Q: A phenylalanine is the only aromatic residue at a heavily charged site on this target, a ribbon-helix-helix antitoxin protein from Leptospira.

The target sequence: MNSNLKEIDAVTEQLKSVQLALDYFKEKQLKRESVSEAAVEFVEKASLVLDRAERSEITLSEDQRRKIKNNLLKIRASLVKNQE

The starting minibinder, 94 residues long: MNEKEIKVYAMNKIMVAIKEAQKRPELDLKLKQMFYMDNVVEEIVKKEIPDPKIADRILEYADESTVAVIQKSGGDLELALKLAEERKEEAKKQ

Predicted complex (target, then binder):
């Protein structure tokens, strides 16, 4: 049971990190500052969470999965288009 | 709601969201437009569609379609509106 609690804690921290990276990206966007560093960080963290969920290593609610997937889609597309 | 009805409904709400975005000149980047439009669509869908399973299906399709029309339009909201209308008409033919 301790390993299950440590795994839950690790997933919680990973989801918190994804949310913090998204919030940071939105802050940069609102301030009209460069978003490229924030976008790369978010893509890395969100991709890992989704990949682990697809491998059944972690469990996400349907709403969590949809929102992370959608934000990843939008921000990933931004990296390709915003190489200015 | 069947698959066709879900797609048509979603596209109607995306068209509403584009019109709302047109009123906001600060939405001058594709990502700002997409984030704003997603919020508008989600608010409407969750108020109008009480069954959460159907709402989730609508929002999943709407999320993908918003990215598609904004990317293809290059953030030109008049073009995005045309593209959204075309996407709705294609969904009706299915």
């Amino acid at each position: 049971m301790n390993s299950n609690l440590k795994e839950i804690d690790a997933v919680t921290e990973q989801l918190k990190s994804v949310q913090l990276a998204l919030d940071y990206f939105k802050e940069k966007q609102l301030k009209r500052e460069s978003v490229s560093e924030a976008a790369v960080e978010f893509v890395e963290k969100a991709s890992l969470v989704l990949d682990r969920a697809e491998r059944s290593e972690i469990t996400l609610s349907e709403d969590q999965r949809r929102k992370i997937k959608n934000n990843l889609l939008k921000i990933r597309a931004s990296l390709v288009k915003n190489q200015e | 709601m069947n698959e066709k009805e879900i797609k048509v409904y979603a596209m109607n709400k995306i068209m509403v969201a584009i019109k709302e975005a047109q009123k906001r000149p600060e939405l001058d980047l594709k990502l700002k437009q997409m984030f704003y439009m997603d919020n508008v669509v989600e608010e409407i869908v969750k108020k109008e569609i009480p069954d959460p399973k159907i709402a989730d299906r609508i929002l999943e399709y709407a999320d993908e379609s918003t990215v598609a029309v904004i990317q293809k339009s290059g953030g030109d909201l008049e073009l995005a509106l045309k593209l959204a209308e075309e996407r709705k008409e294609e969904a009706k033919k299915q």

How do the two fit together?

A: The starting design has no reliably predicted position on the target. All structures and binding outcomes here are computational estimates, and none has been measured.

Q: The first design puts arginine in place of the binder's Gln71, in helix 3. What is the net effect on binding?

A: A predicted loss. It still has no settled position, so contacts offer no explanation.

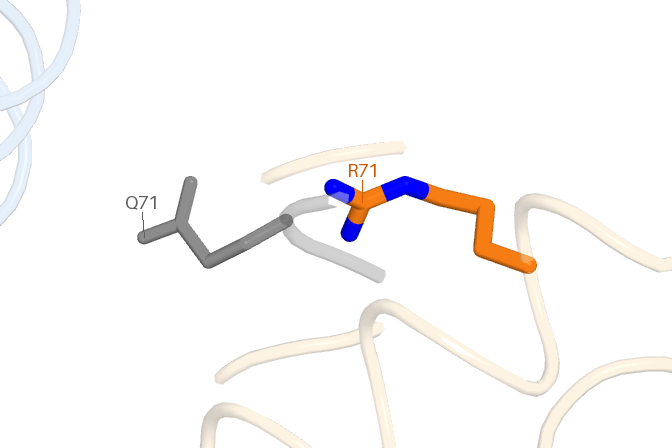
Arginine (orange) in place of Gln71 (gray), with the old binder laid onto the new pose and no target residue, otherwise blue, near enough to draw. Only one of the repeated predictions is pictured each time, with dashes for its possible hydrogen bonds; the discussion ignores those that don't recur across predictions.

Q: Compare the start with isoleucine in place of Lys32 plus methionine in place of Phe35, both in helix 2. Which binds more tightly?

A: The start is predicted to. Neither docks convincingly, and the two substitutions' effects cannot be separated.

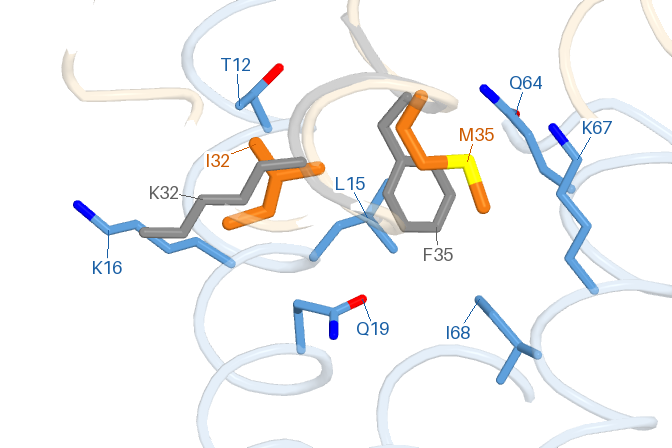
Isoleucine and methionine replacing Lys32 and Phe35, old binder laid onto the new pose, near target Leu15, Gln19 and Ile68.

Q: True or false: tyrosine in place of Glu42, in helix 2, weakens binding.

A: True, as modelled, though no dependable contacts show why. The start remains the best design so far.

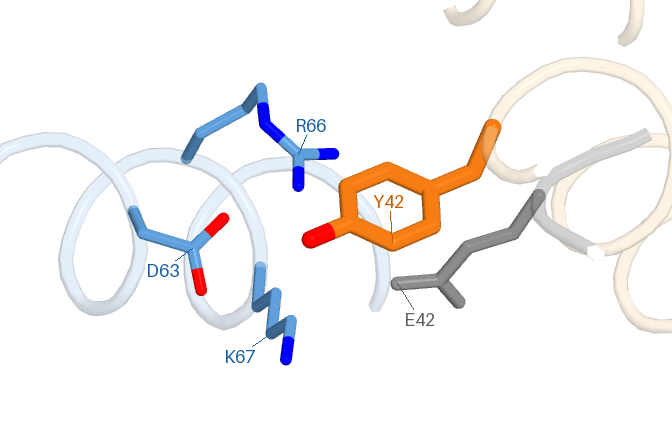
Tyrosine replacing Glu42, near target Asp63, Arg66 and Lys67.

Q: What is the net effect of methionine in place of Val67, in helix 3?

A: A predicted gain, which is carried forward. The binder now has a defined position, with Met67 against target Leu73 and Lys74. Methionine reaches farther than valine and suits a helix better; either could help.

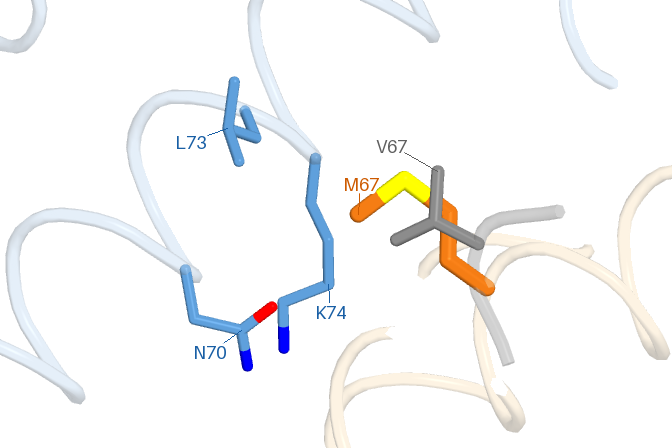
Methionine replacing Val67, near target Asn70, Leu73 and Lys74.

Q: Binder Glu42 forms salt bridges with target Arg66 and Lys67, near the target's Asp63. The binder's own Asp63 pairs with target Arg66 and touches Asn70. Which binds more tightly, the best design so far or one with lysine in place of Glu42 and glutamate in place of Asp63?

A: The best design so far, by a wide predicted margin. The variant loses its defined position. Lysine may repel the basic patch, but either substitution could contribute.

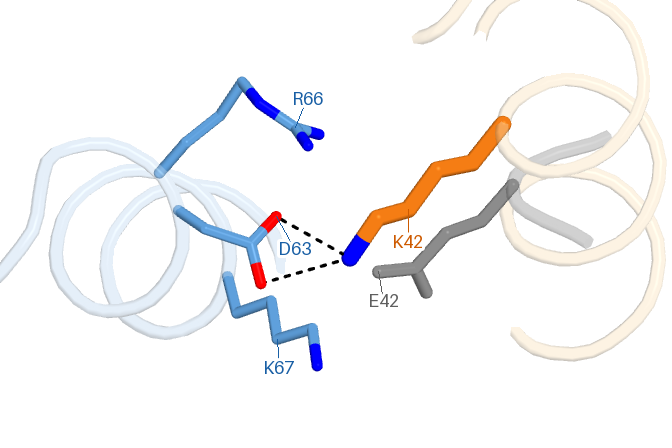
Lysine replacing Glu42, near target Asp63, Arg66 and Lys67.

Q: True or false: with Met67 present, tyrosine in place of that salt-bridging Glu42 weakens binding.

A: True, and the computed loss is large. Docking becomes uncertain, probably because a neutral ring cannot replace the charge pairing.

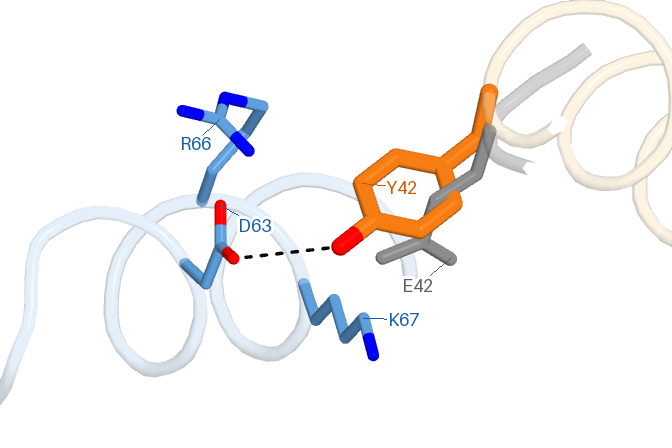
Tyrosine replacing Glu42, beside target Asp63, Arg66 and Lys67.

Q: Binder Met67 rests against target Leu73 and Lys74. What is the net effect of glutamine in its place?

A: Essentially none is predicted, so methionine stays. Glutamine only grazes those residues, suggesting that close hydrophobic packing does not fully explain methionine's advantage over valine.

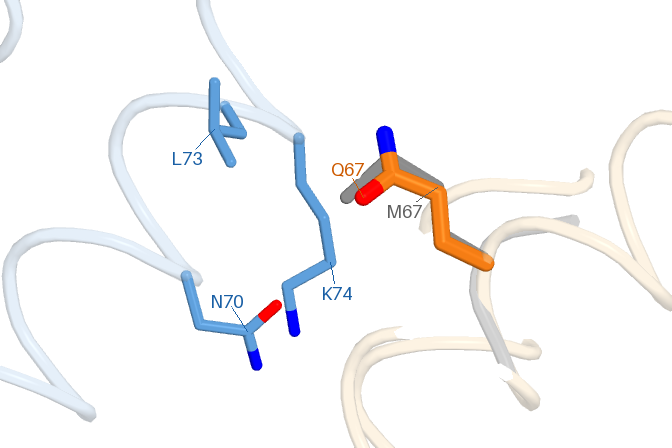
Glutamine replacing Met67, near target Asn70, Leu73 and Lys74.

Q: Binder Lys32 touches target Gln29 near the like-charged Arg32, and binder Leu59, in helix 3, leans on target Arg66. Is binding tighter with or without alanine in place of Lys32 and lysine in place of Leu59?

A: Much tighter without, by prediction. The variant finds no clear position. Lost packing or a positive charge beside target Arg66 could be responsible.

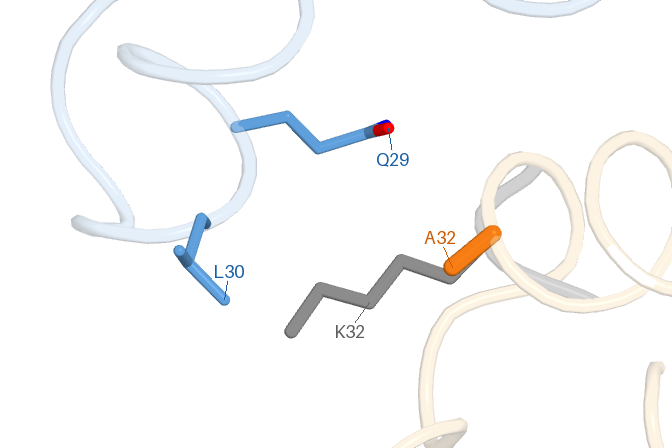
Alanine replacing Lys32, overlaid on the earlier pose, near target Gln29 and Leu30.

Q: Binder Asp56, in helix 3, lies near the like-charged target Asp63. True or false: glutamate in its place weakens binding.

A: False; predicted binding tightens, and glutamate is kept. It remains near target Asp63, but its extra length apparently lets it touch Glu62 and form a salt bridge with Arg66.

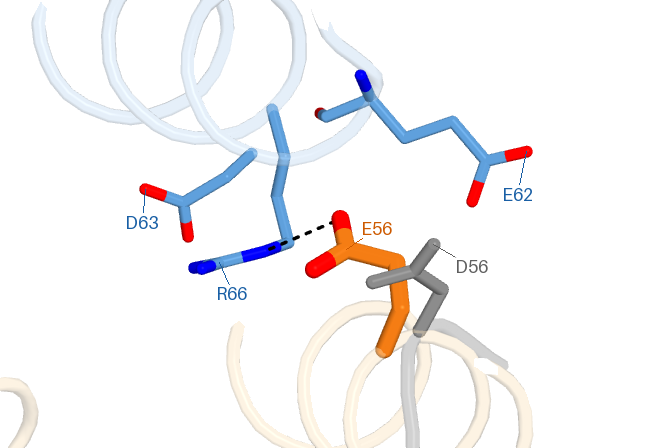
Glutamate replacing Asp56, near target Glu62, Asp63 and Arg66.

Q: What is the net effect of leucine in place of Glu56, that new partner of target Arg66?

A: A large predicted loss, with no reliable docking. This position seems to need charge as well as reach.

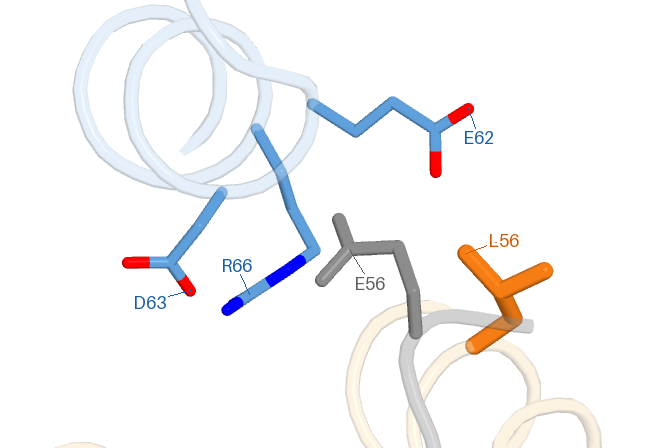
Leucine replacing Glu56, overlaid on the earlier pose, near target Glu62, Asp63 and Arg66.

Q: Binder Asp38, in helix 2, hydrogen-bonds to target Asn70 and pairs with Lys74. Which binds more tightly, the best design so far or one with alanine in place of Asp38 and aspartate in place of the salt-bridging Glu56?

A: The former, by far, in the predictions. The variant has no settled position. Aspartate at 56 has already fared worse, and losing Asp38's polar contacts probably adds to the cost.

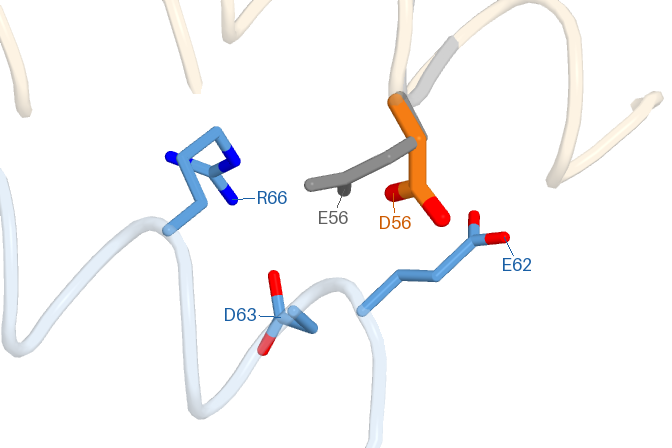
Aspartate replacing Glu56, overlaid on the earlier pose, near target Glu62, Asp63 and Arg66.

Q: Asp28, in a binder loop, forms a salt bridge with target Arg32. True or false: proline in its place weakens binding.

A: True; modelled binding falls sharply and docking becomes uncertain. Proline removes the charge and may also distort the loop.

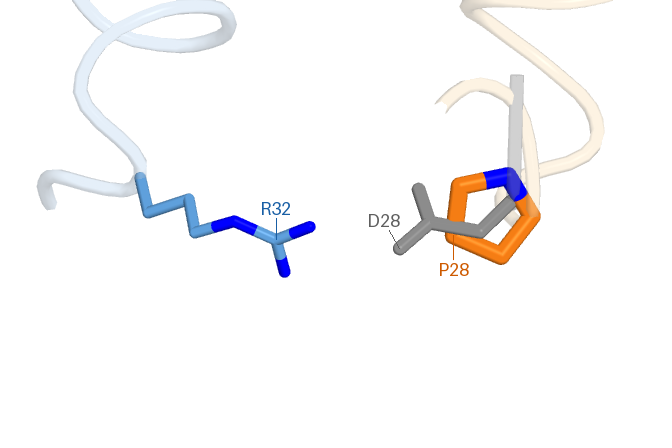
Proline replacing Asp28, near target Arg32.

Q: What is the net effect of lysine alone in place of Glu42, the partner of target Arg66 and Lys67?

A: A large computed loss, without a defined position. This charge reversal is enough by itself, presumably by turning attraction into repulsion.

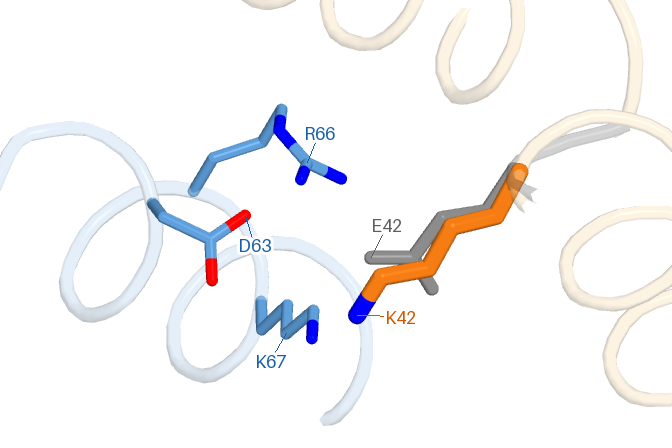
Lysine replacing Glu42, overlaid on the earlier pose, near target Asp63, Arg66 and Lys67.

Q: Binder Phe35 nestles among target Leu22, Phe25, Lys26, Lys74 and Ile75. Compare tyrosine in its place: which ring binds more tightly?

A: Phenylalanine, by a large predicted margin. With tyrosine, no convincing fit emerges, perhaps because its hydroxyl is costly to bury in this largely nonpolar pocket.

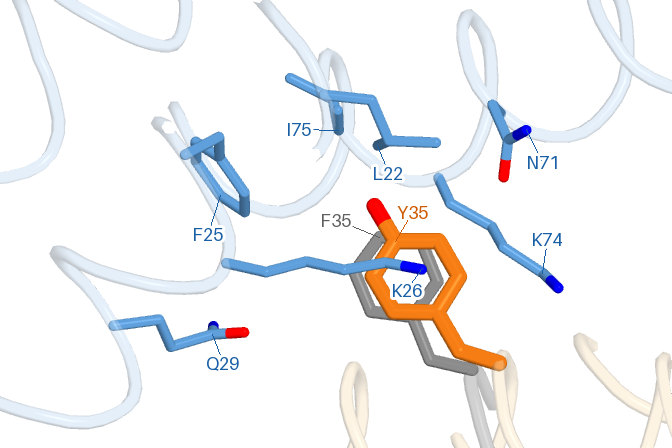
Tyrosine replacing Phe35, among target Leu22, Phe25, Lys26, Lys74 and Ile75.

Q: True or false: tyrosine in place of Asp28, the partner of target Arg32, weakens binding.

A: True; the predicted drop is steep, and docking is again unreliable. Similar results for proline and tyrosine point to the lost salt bridge.

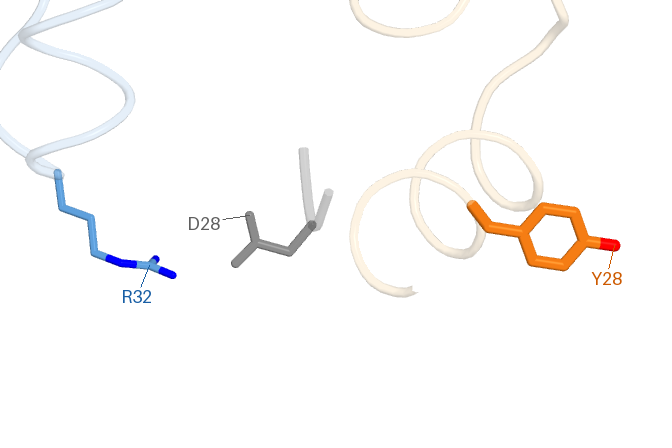
Tyrosine replacing Asp28, overlaid on the earlier pose, near target Arg32.

Q: Binder Asn39, in helix 2, makes no consistent target contact. What is the net effect of aspartate in its place?

A: A predicted gain, so it is retained. Aspartate has no lasting partner either, so contacts do not explain the result.

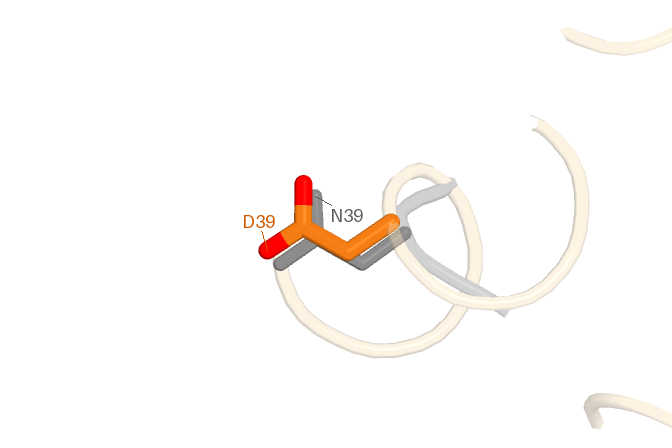
Aspartate replacing Asn39, with no target residue near enough to draw.

Q: Binder Glu20, in helix 1, and Thr66, in helix 3, also lack steady partners on the target. Is binding tighter with or without leucine in place of Glu20 and isoleucine in place of Thr66?

A: With them, as modelled, and both are kept. Neither engages the target, so the effect may be indirect. Binder Asp28 gains a hydrogen bond to target Gln29, which binder Lys30 now touches instead of Lys32. Binder Leu31 shifts from target Phe25 and Lys74 to Lys26.

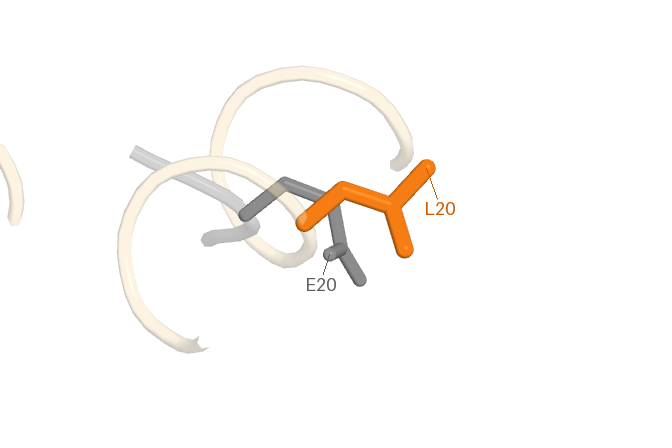
Leucine replacing Glu20, with no target residue near enough to draw.

Q: Binder Leu31, in helix 2, now contacts target Lys26, Gln29 and Leu30, while binder Met67 contacts target Leu73. True or false: aspartate in place of Leu31 plus threonine in place of Met67 weakens binding.

A: True, and greatly so in the prediction. Asp31 hydrogen-bonds to target Ser78, Thr67 merely brushes target Asn70 and Lys74, and binder Met34 leaves target Phe25. Lost nonpolar packing plausibly matters, but neither substitution is isolated.

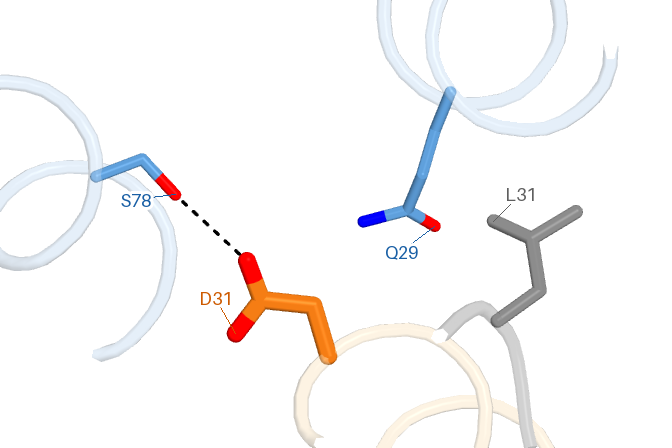
Aspartate replacing Leu31, old binder laid onto the new pose, near target Gln29 and Ser78.

Q: Binder Lys32 currently has no steady target contact, and Met67 touches target Leu73. What is the net effect of methionine in place of Lys32 and leucine in place of Met67?

A: A predicted gain, and both are kept. Met32 lies against target Gln29, Leu30 and Arg32, and Leu67 against target Leu73 and Lys74. Binder Leu31 moves onto target Phe25, Lys74 and Ile75. Broader nonpolar packing probably helps, though the credit cannot be divided.

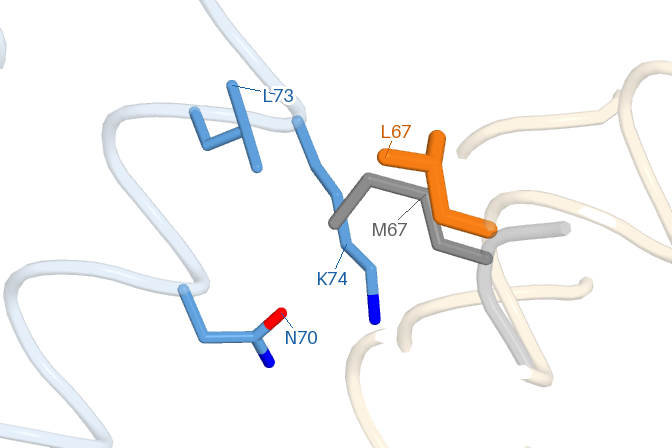
Leucine replacing Met67, near target Asn70, Leu73 and Lys74.

Q: Which design is best overall?

A: That last one, carrying Leu20, Met32, Asp39, Glu56, Ile66 and Leu67. Its interface is confidently modelled, and its predicted binding is far better than the start's.

Its sequence: MNEKEIKVYAMNKIMVAIKLAQKRPELDLKLMQMFYMDDVVEEIVKKEIPDPKIAERILEYADESILAVIQKSGGDLELALKLAEERKEEAKKQ

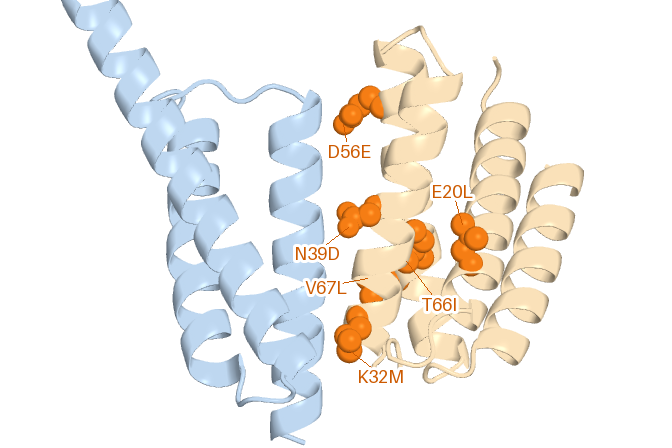
The final complex, with the target pale blue, the binder pale orange and side chains differing from the start as orange spheres.

Q: What does this target want from a binder?

A: The predictions favor nonpolar packing supported by acids. Binder Phe35 fits against target Leu22, Phe25 and Ile75, with Leu31 and Met32 alongside. At binder position 67, methionine, glutamine and leucine all appear acceptable.

Binder Asp28 meets target Arg32, binder Asp38 meets target Lys74, and binder Glu42, Glu56 and Asp63 surround target Arg66. Single substitutions best support the acids at 28, 42 and 56, with the longer glutamate preferred at 56. Positions without direct contacts, such as 39, can also matter.

The predictions argue against removing or reversing those charges, against adding a hydroxyl to Phe35 and, less certainly, against putting charged side chains in place of binder Leu31 or Leu59.